# Fitting a nanobody to a sorting domain's strands and loop

How does a binder cover a surface that is greasy in one place, charged in another and mostly backbone in a third? That is the problem posed by this site on a secretion system C-terminal sorting domain-containing protein from a Cryomorphaceae bacterium. Its strands carry methionine, tyrosine and valine along with an arginine and a pair of lysines, while an adjoining loop offers small residues and accessible peptide groups. None of the binders here has been made or assayed, so all structures and outcomes are predictions.

Target sequence: MKADSLGCVVPRCQYVSLPEPEPKTSINLYPNPTHGSFYLQGLQGKTLSLRVYDASGQEVLYQESISEGEAIQLNEQPSGLYMLQLLERGEVLFRKKIVKH

Starting nanobody: QVQLVESGGGLVQPGGSLRLSCAASGFTFSNYNMAWFRQAPGKEREGVSWLFVYWELITYVDSVKDRFTISRHNANNTVYLQMNMLKPEDTAIYYCAAASPDRMGRNLDIFDYWGQGTQVTVSS

The two are predicted to dock like this:
């Protein structure tokens, strides 16, 4: 089973969207870009865990339970792109790319 | 049920090239995260290359960076690993692996589905 097909190279076919998190999430992440600290707003009492990955796919931060308005720190991490997931009971509820200066 | 079958391995001289293929069958291939791992004799299985769909991220272990390229062709449900400038140290069984769309990370335990492997031997 081998075929080249038009548009099935990485930029077009490889990025078929994942199942979206809840379409109307009220969660905000700020500031983005950040200089090292950022905040999550709109958690609305949910118990969420946090995972952050660097551009190589390595996990650089894990918090089992996050608080509304808590400062989340990437100060010790190099400048670059980071990928954040918020999970409720193992289900991804929110995803965001973070630019750190 | 996802099934992964690797092919394209073989014997090659140092400096040579091979292209590995991983044919997938089952459901929802286009959204699955894909990776290549390898296991040399007497060693633990190690990651080589990863493709994460949602994040639009392709990454490599340092030892193969700039020599290996992962790619995906959704029309035929196949992932490739182009391996150039091969070294004896690249000798291993190469495994294709897949993870559900929301999984992230580079470790073995992230990946739920595995092929049976294809042997690559780099020798004079």
């Amino acid at each position: 089973m081998k075929a080249d097909s038009l548009g099935c190279v990485v930029p077009r076919c490889q990025y078929v969207s994942l199942p979206e998190p809840e379409p109307k999430t009220s969660i905000n992440l700020y500031p983005n870009p950040t200089h090292g600290s950022f905040y999550l707003q709109g958690l609305q009492g949910k118990t969420l865990s946090l995972r952050v990955y660097d551009a190589s796919g390595q996990e650089v931060l894990y918090q089992e339970s996050i608080s509304e308005g808590e400062a989340i720190q990437l100060n010790e991490q190099p400048s670059g792109l980071y990928m954040l997931q918020l999970l409720e009971r193992g289900e991804v509820l929110f995803r965001k790319k973070i630019v750190k200066h | 049920q996802v099934q992964l079958v690797e092919s394209g391995g073989g014997l090659v001289q140092p400096g040579g090239s091979l292209r590995l293929s991983c044919a997938a069958s089952g459901f929802t291939f286009s959204n699955y995260n894909m990776a290549w791992f390898r296991q040399a004799p007497g060693k633990e299985r190690e990651g080589v290359s990863w493709l994460f769909v949602y994040w639009e991220l392709i990454t490599y272990v340092d030892s193969v960076k700039d020599r290996f390229t992962i790619s995906r062709h959704n029309a035929n449900n196949t992932v490739y690993l182009q391996m150039n400038m091969l070294k004896p140290e690249d000798t291993a069984i190469y495994y294709c692996a897949a993870a559900s769309p929301d999984r992230m990370g580079r470790n073995l335990d992230i990946f739920d589905y595995w092929g049976q492997g294809t042997q690559v031997t780099v020798s004079s």

Numbering runs sequentially along each chain and follows no antibody scheme. Residues belong to the binder unless identified as the target's. Each design is compared with the template, meaning the best design so far.

## The CDR3 and CDR2 surfaces

Problem: Met104 in CDR3 rests against target Tyr53, Gly57 and Met83. What happens with phenylalanine in place of Met104?

Solution: The design is strongly disfavored by the calculation, and methionine stays. No reliable binding pose emerges. Both side chains are hydrophobic, but methionine can probably bend to follow a surface that a rigid ring cannot match.

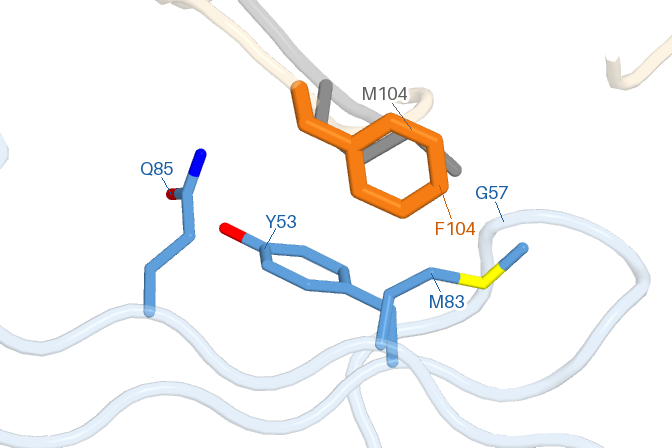
Phenylalanine (orange) in place of Met104 (gray), with target Tyr53, Gly57, Met83 and Gln85 in blue. Throughout, dashed lines are the polar contacts of just the one model drawn; the text counts only contacts that most of the models share.

Problem: Leu51 in CDR2 makes no lasting contact with the target. How does isoleucine in place of Leu51 fare?

Solution: Predicted affinity is essentially unchanged, so the template keeps leucine. The pose moves, but isoleucine finds no steady partner either. Exchanging similar side chains outside the contact surface seems to matter little.

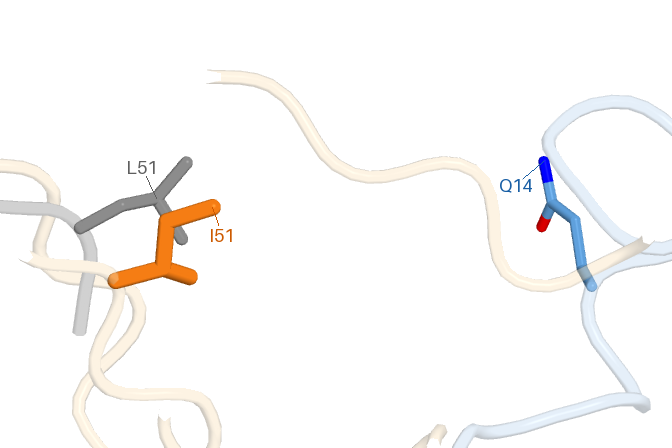
Isoleucine in place of Leu51, with target Gln14.

Problem: Tyr54 lies against target Arg95. What should we expect from histidine in place of Tyr54?

Solution: Predicted affinity decreases sharply, and tyrosine is retained. The binder can no longer be placed with confidence. An electron-rich phenol ring suits a positive arginine, and the smaller imidazole is plausibly a poorer partner.

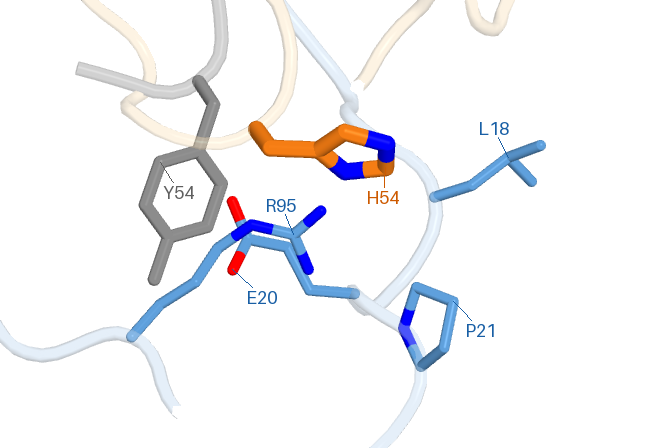
Histidine in place of Tyr54, with target Leu18, Glu20, Pro21 and Arg95.

Problem: Trp55 spreads across target Met83, Arg95, Lys96 and Lys97. What does phenylalanine in place of Trp55 do?

Solution: It underperforms in silico and is dropped. Its pose is uncertain. Arginine and lysine have long hydrocarbon stems beneath their charges, and a broad indole probably covers these and the methionine more fully than a single ring does.

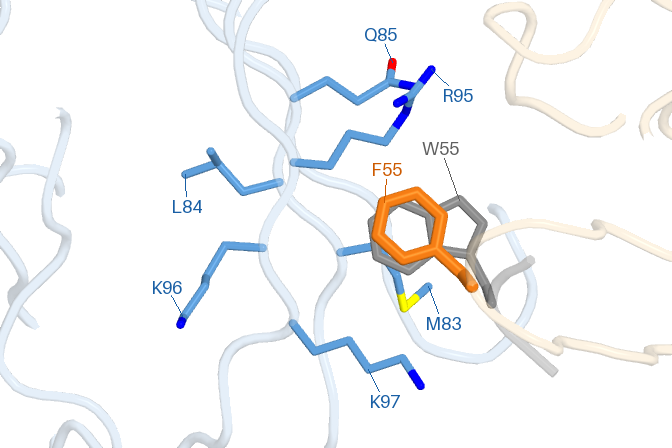
Phenylalanine in place of Trp55, with target Met83 to Gln85 and Arg95 to Lys97.

Problem: Gly105 only grazes target Tyr53 and Gly57. What follows from phenylalanine in place of Gly105?

Solution: The substitution is predicted to destabilize the complex severely, so glycine remains. No convincing arrangement is found. There may be no room for a ring, or CDR3 may need backbone angles that glycine adopts most easily.

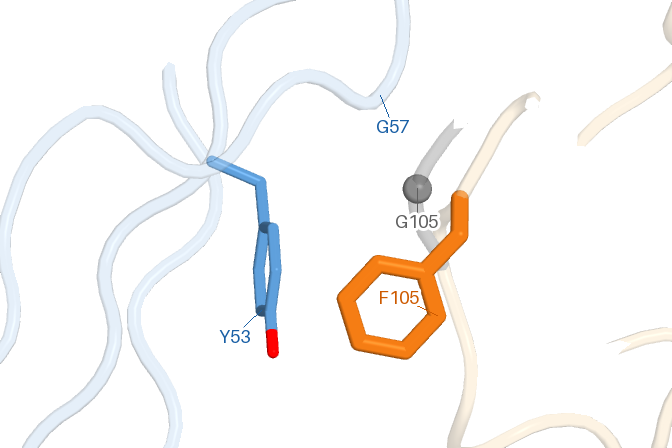
Phenylalanine in place of Gly105, with target Tyr53 and Gly57.

Problem: At that same light contact with target Tyr53 and Gly57, what about a flexible, charged arginine in place of Gly105?

Solution: This design underperforms badly in silico and is discarded. It too lacks a dependable pose. Since such different side chains fare alike, the likely cause is the loss of glycine itself.

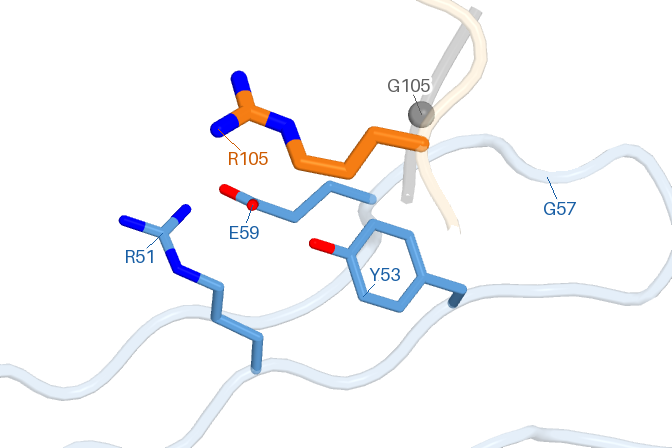
Arginine in place of Gly105, with target Arg51, Tyr53, Gly57 and Glu59.

Problem: Asp102 sits against target Val92 and hydrogen-bonds through its backbone to target Gln85. What is the effect of serine in place of Asp102?

Solution: Predicted affinity increases, and this design becomes the template. The binder repositions, leaving serine in only faint contact with target Gln85, Gly90, Val92 and Arg95, while the binder's Trp55 gains a hydrogen bond to target Gln85. The benefit may come from that bond, or from removing a charge beside a nonpolar valine. A substitution can alter contacts well beyond its own position.

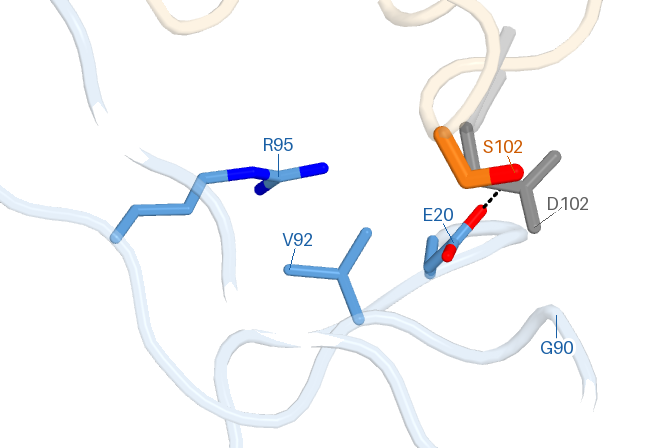
Serine in place of Asp102, with target Glu20, Gly90, Val92 and Arg95.

## The CDR1 flank

Problem: Asn31 has no regular partner on the target. How does the complex respond to aspartate in place of Asn31?

Solution: The design is disfavored by the calculation, so asparagine stays. The pose changes, yet aspartate makes no steady contact either. The contacts do not explain this loss.

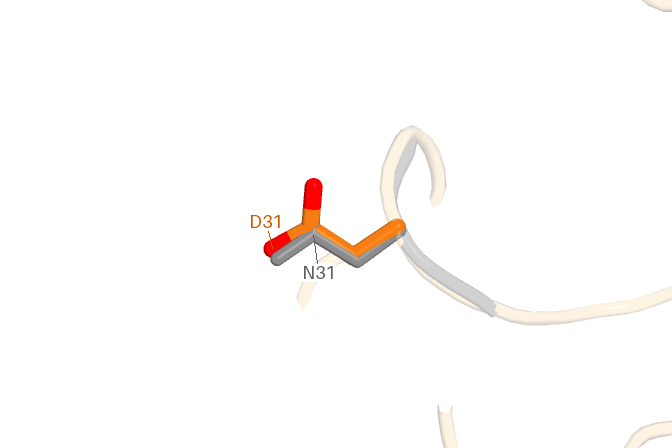
Aspartate in place of Asn31, with the old binder overlaid on the new pose and no target residue near enough to draw.

## Around the target's loop

Problem: Leu57 nestles against target Ala55 and Met83. What comes of valine in place of Leu57?

Solution: Predicted affinity decreases steeply, and the template keeps leucine. The variant has no well-defined pose. Valine is shorter and branches closer to the backbone, so it may fail to span these nonpolar partners.

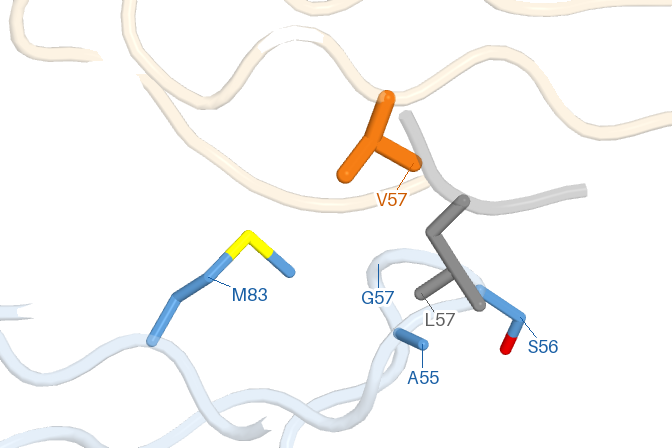
Valine in place of Leu57, with target Ala55, Ser56, Gly57 and Met83.

Problem: Arg106 hydrogen-bonds to target Ser56, including its backbone, and lies along target Gly57 and Gln58. What happens with glycine in place of Arg106?

Solution: The calculation heavily disfavors it, and arginine remains. No trustworthy pose results. Removing the side chain presumably sacrifices both hydrogen bonding and packing, and it may also loosen CDR3.

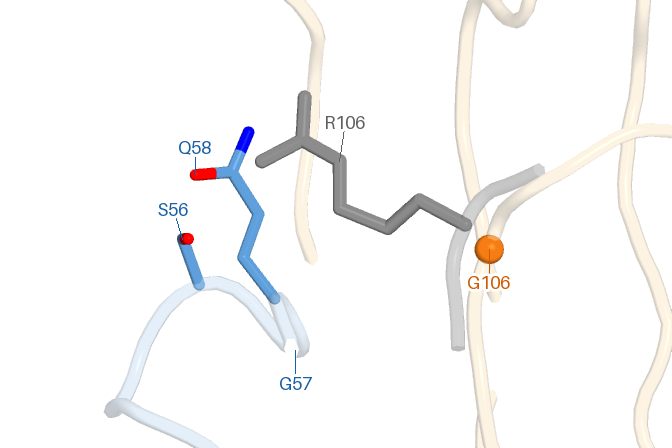
Glycine in place of Arg106, overlaid on the template's pose, with target Ser56, Gly57 and Gln58.

Problem: Facing the same target stretch, Ser56 to Gln58, how does tyrosine in place of Arg106 compare?

Solution: It underperforms the template by a wide margin in silico and is set aside. Again the placement is unresolved. Bulk alone appears insufficient, and arginine's flexible reach and hydrogen-bond donors probably suit the loop's oxygen atoms better.

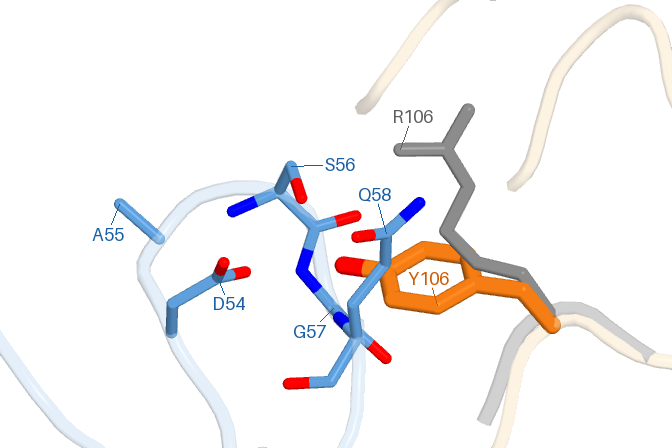
Tyrosine in place of Arg106, overlaid on the template's pose, with target Asp54 to Gln58.

## CDR3 along the target's strands

Problem: Pro101 makes a backbone hydrogen bond to target Arg95. What results from aspartate in place of Pro101?

Solution: The substitution is predicted to stabilize the complex, and it joins Ser102 in the template. Aspartate preserves the backbone bond and adds a salt bridge to target Arg95, the likeliest source of the gain. As the pose adjusts, the binder's Ser102 settles against target Val92, and its Met104 loses contact with target Met83.

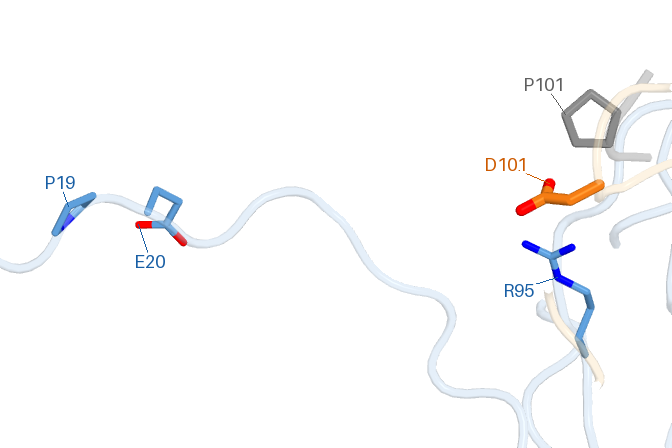
Aspartate in place of Pro101, with target Pro19, Glu20 and Arg95.

Problem: In this template, Gly105 still brushes target Tyr53 and Gly57. What does isoleucine in place of Gly105 bring?

Solution: Predicted affinity decreases greatly, so glycine is kept. The binder has no assured position on the target. Aromatic, charged and branched replacements now agree, suggesting a restriction on space or backbone shape.

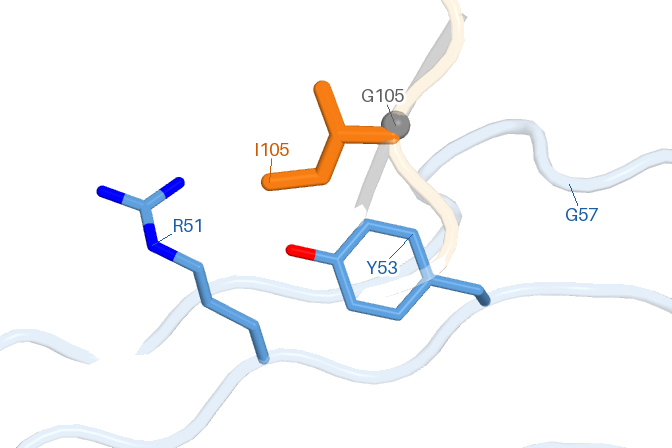
Isoleucine in place of Gly105, overlaid on the template's pose, with target Arg51, Tyr53 and Gly57.

## CDR2 beside the target's loop

Problem: Thr59 touches target Ser56 and hydrogen-bonds to its backbone. How does serine in place of Thr59 perform?

Solution: The calculation has no clear preference, and threonine stays. Despite a shift in pose, serine makes the same contacts. The shared hydroxyl probably does the work, with little help from threonine's methyl group.

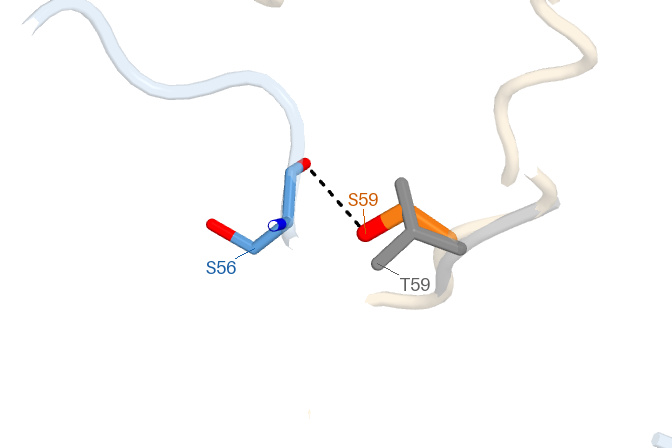
Serine in place of Thr59, with target Ser56 and the old binder overlaid on the new pose.

Problem: Leu57 continues to contact target Ala55 and Met83. What should we expect from phenylalanine in place of Leu57?

Solution: It is predicted to destabilize the complex markedly and is not carried forward. The ring keeps both partners and adds target Ser56. The binder shifts, however, so that Met104 regains target Met83 while Trp55 loses its packing against target Gln85. Together with the valine result, this suggests a space fitted to leucine's size and shape, where added contact need not mean a better fit.

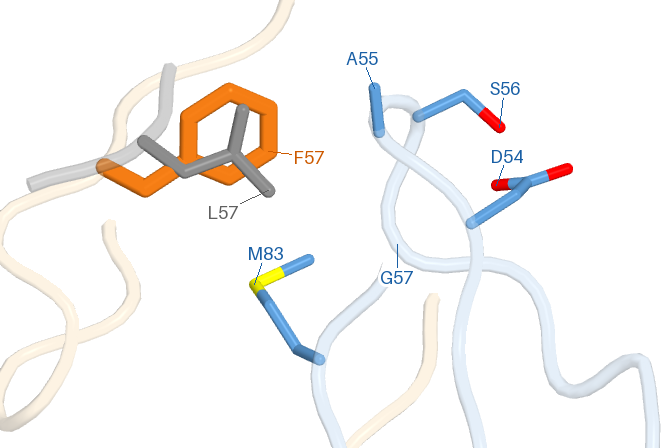
Phenylalanine in place of Leu57, with target Asp54 to Gly57 and Met83.

## The margins of CDR3

Problem: Ser100 makes no persistent contact with the target. What is the effect of aspartate in place of Ser100?

Solution: This design outperforms the template in silico and replaces it. The pose shifts, but aspartate has no steady partner, so direct contacts offer no explanation. Longer-range attraction to the target's basic strand is one possibility, and a change in the preferred shape of CDR3 is another.

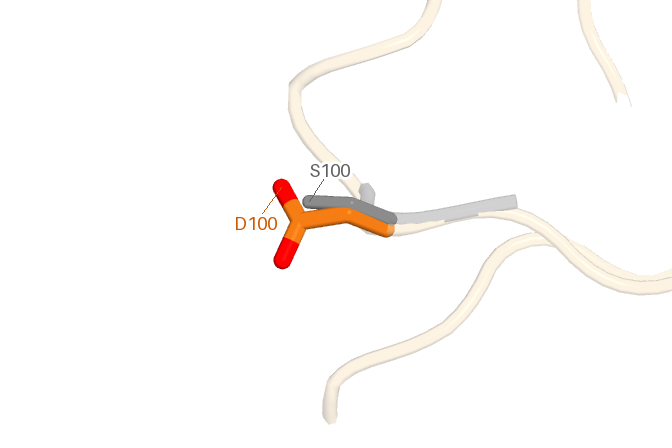
Aspartate in place of Ser100, with no target residue close enough to show.

Problem: Leu108 also lacks a consistent partner on the target. What follows from proline in place of Leu108?

Solution: Predicted affinity holds about level, and leucine remains. The binder moves, with proline likewise making no stable contact. This part of the loop apparently tolerates a constrained backbone without profiting from it.

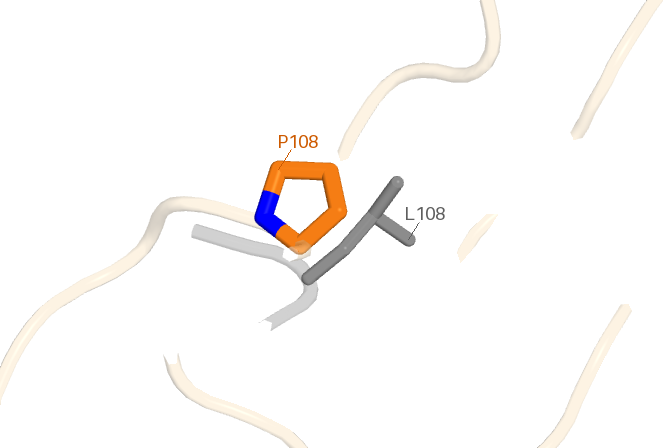
Proline in place of Leu108, with no target residue close enough to show.

## The target's basic strand

Problem: Trp55 now covers target Met83 to Gln85 and Arg95 to Lys97. It hydrogen-bonds to target Gln85 and, through its own backbone, to target Lys97. How does tyrosine in place of Trp55 fare?

Solution: The design is disfavored by the calculation, so tryptophan stays. In a shifted pose, tyrosine keeps the contacts with target Met83 and the basic strand, including the backbone bond. It trades packing against target Leu84 for a hydrogen bond to that residue's backbone, and loses target Gln85. The binder's Phe52 newly meets target Ser56, Gly57 and Met83, evidently without making up the difference. As with phenylalanine at position 55, a single ring probably covers too little.

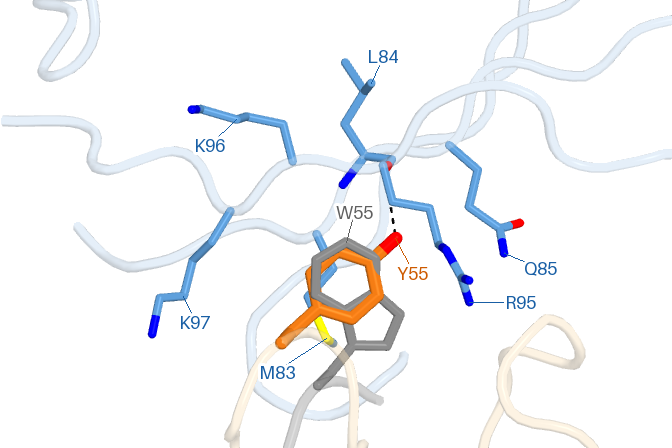
Tyrosine in place of Trp55, with target Met83 to Gln85 and Arg95 to Lys97.

Problem: Asp101 engages target Arg95 through a backbone hydrogen bond and a salt bridge. What happens with arginine in place of Asp101?

Solution: Predicted affinity decreases drastically, and aspartate is retained. No credible pose is found. Reversing the charge removes the salt bridge's acidic partner and probably sets up repulsion between the arginines.

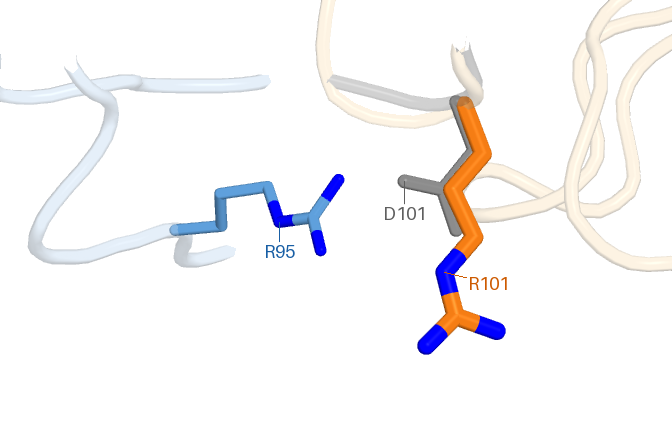
Arginine in place of Asp101, overlaid on the template's pose, with target Arg95.

## The whole interface

The best design carries aspartate in place of Ser100, aspartate in place of Pro101 and serine in place of Asp102. It far outperforms the starting nanobody in silico, although its interface is predicted with only moderate confidence.

Final sequence: QVQLVESGGGLVQPGGSLRLSCAASGFTFSNYNMAWFRQAPGKEREGVSWLFVYWELITYVDSVKDRFTISRHNANNTVYLQMNMLKPEDTAIYYCAAADDSRMGRNLDIFDYWGQGTQVTVSS

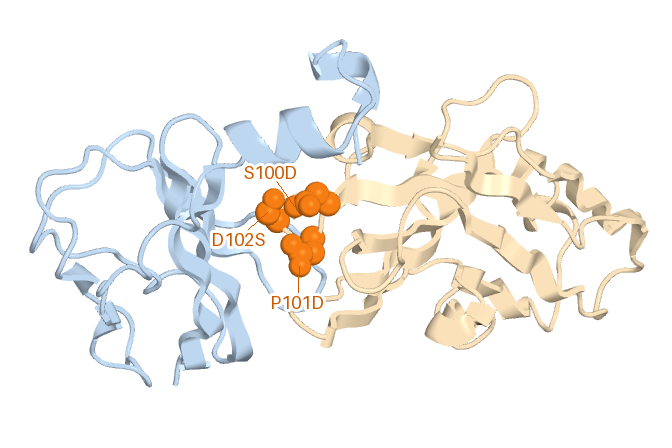
The final complex, with the target pale blue, the binder pale orange and the side chains that differ from the start as orange spheres.

What, then, does this target want from a binder? In CDR2, the predictions favor a broad tryptophan at 55 across the strands, tyrosine at 54 against target Arg95, and leucine at 57 against target Ala55 and Met83. At the target's loop, they accept either threonine or serine at 59 and favor arginine at 106, with both positions hydrogen-bonding to the backbone of target Ser56.

Elsewhere in CDR3, they favor flexible methionine at 104 against target Tyr53, followed by glycine at 105. Negative charge is favored only in particular places. Aspartate is preferred at 101, where it pairs with target Arg95, and at 100, for less certain reasons, whereas neutral residues do better at 102 and 31.

The predictions argue against smaller rings at 54 or 55, a shorter or bulkier residue at 57, a rigid ring at 104, a large side chain at 105, the loss of arginine at 106, and a positive charge at 101.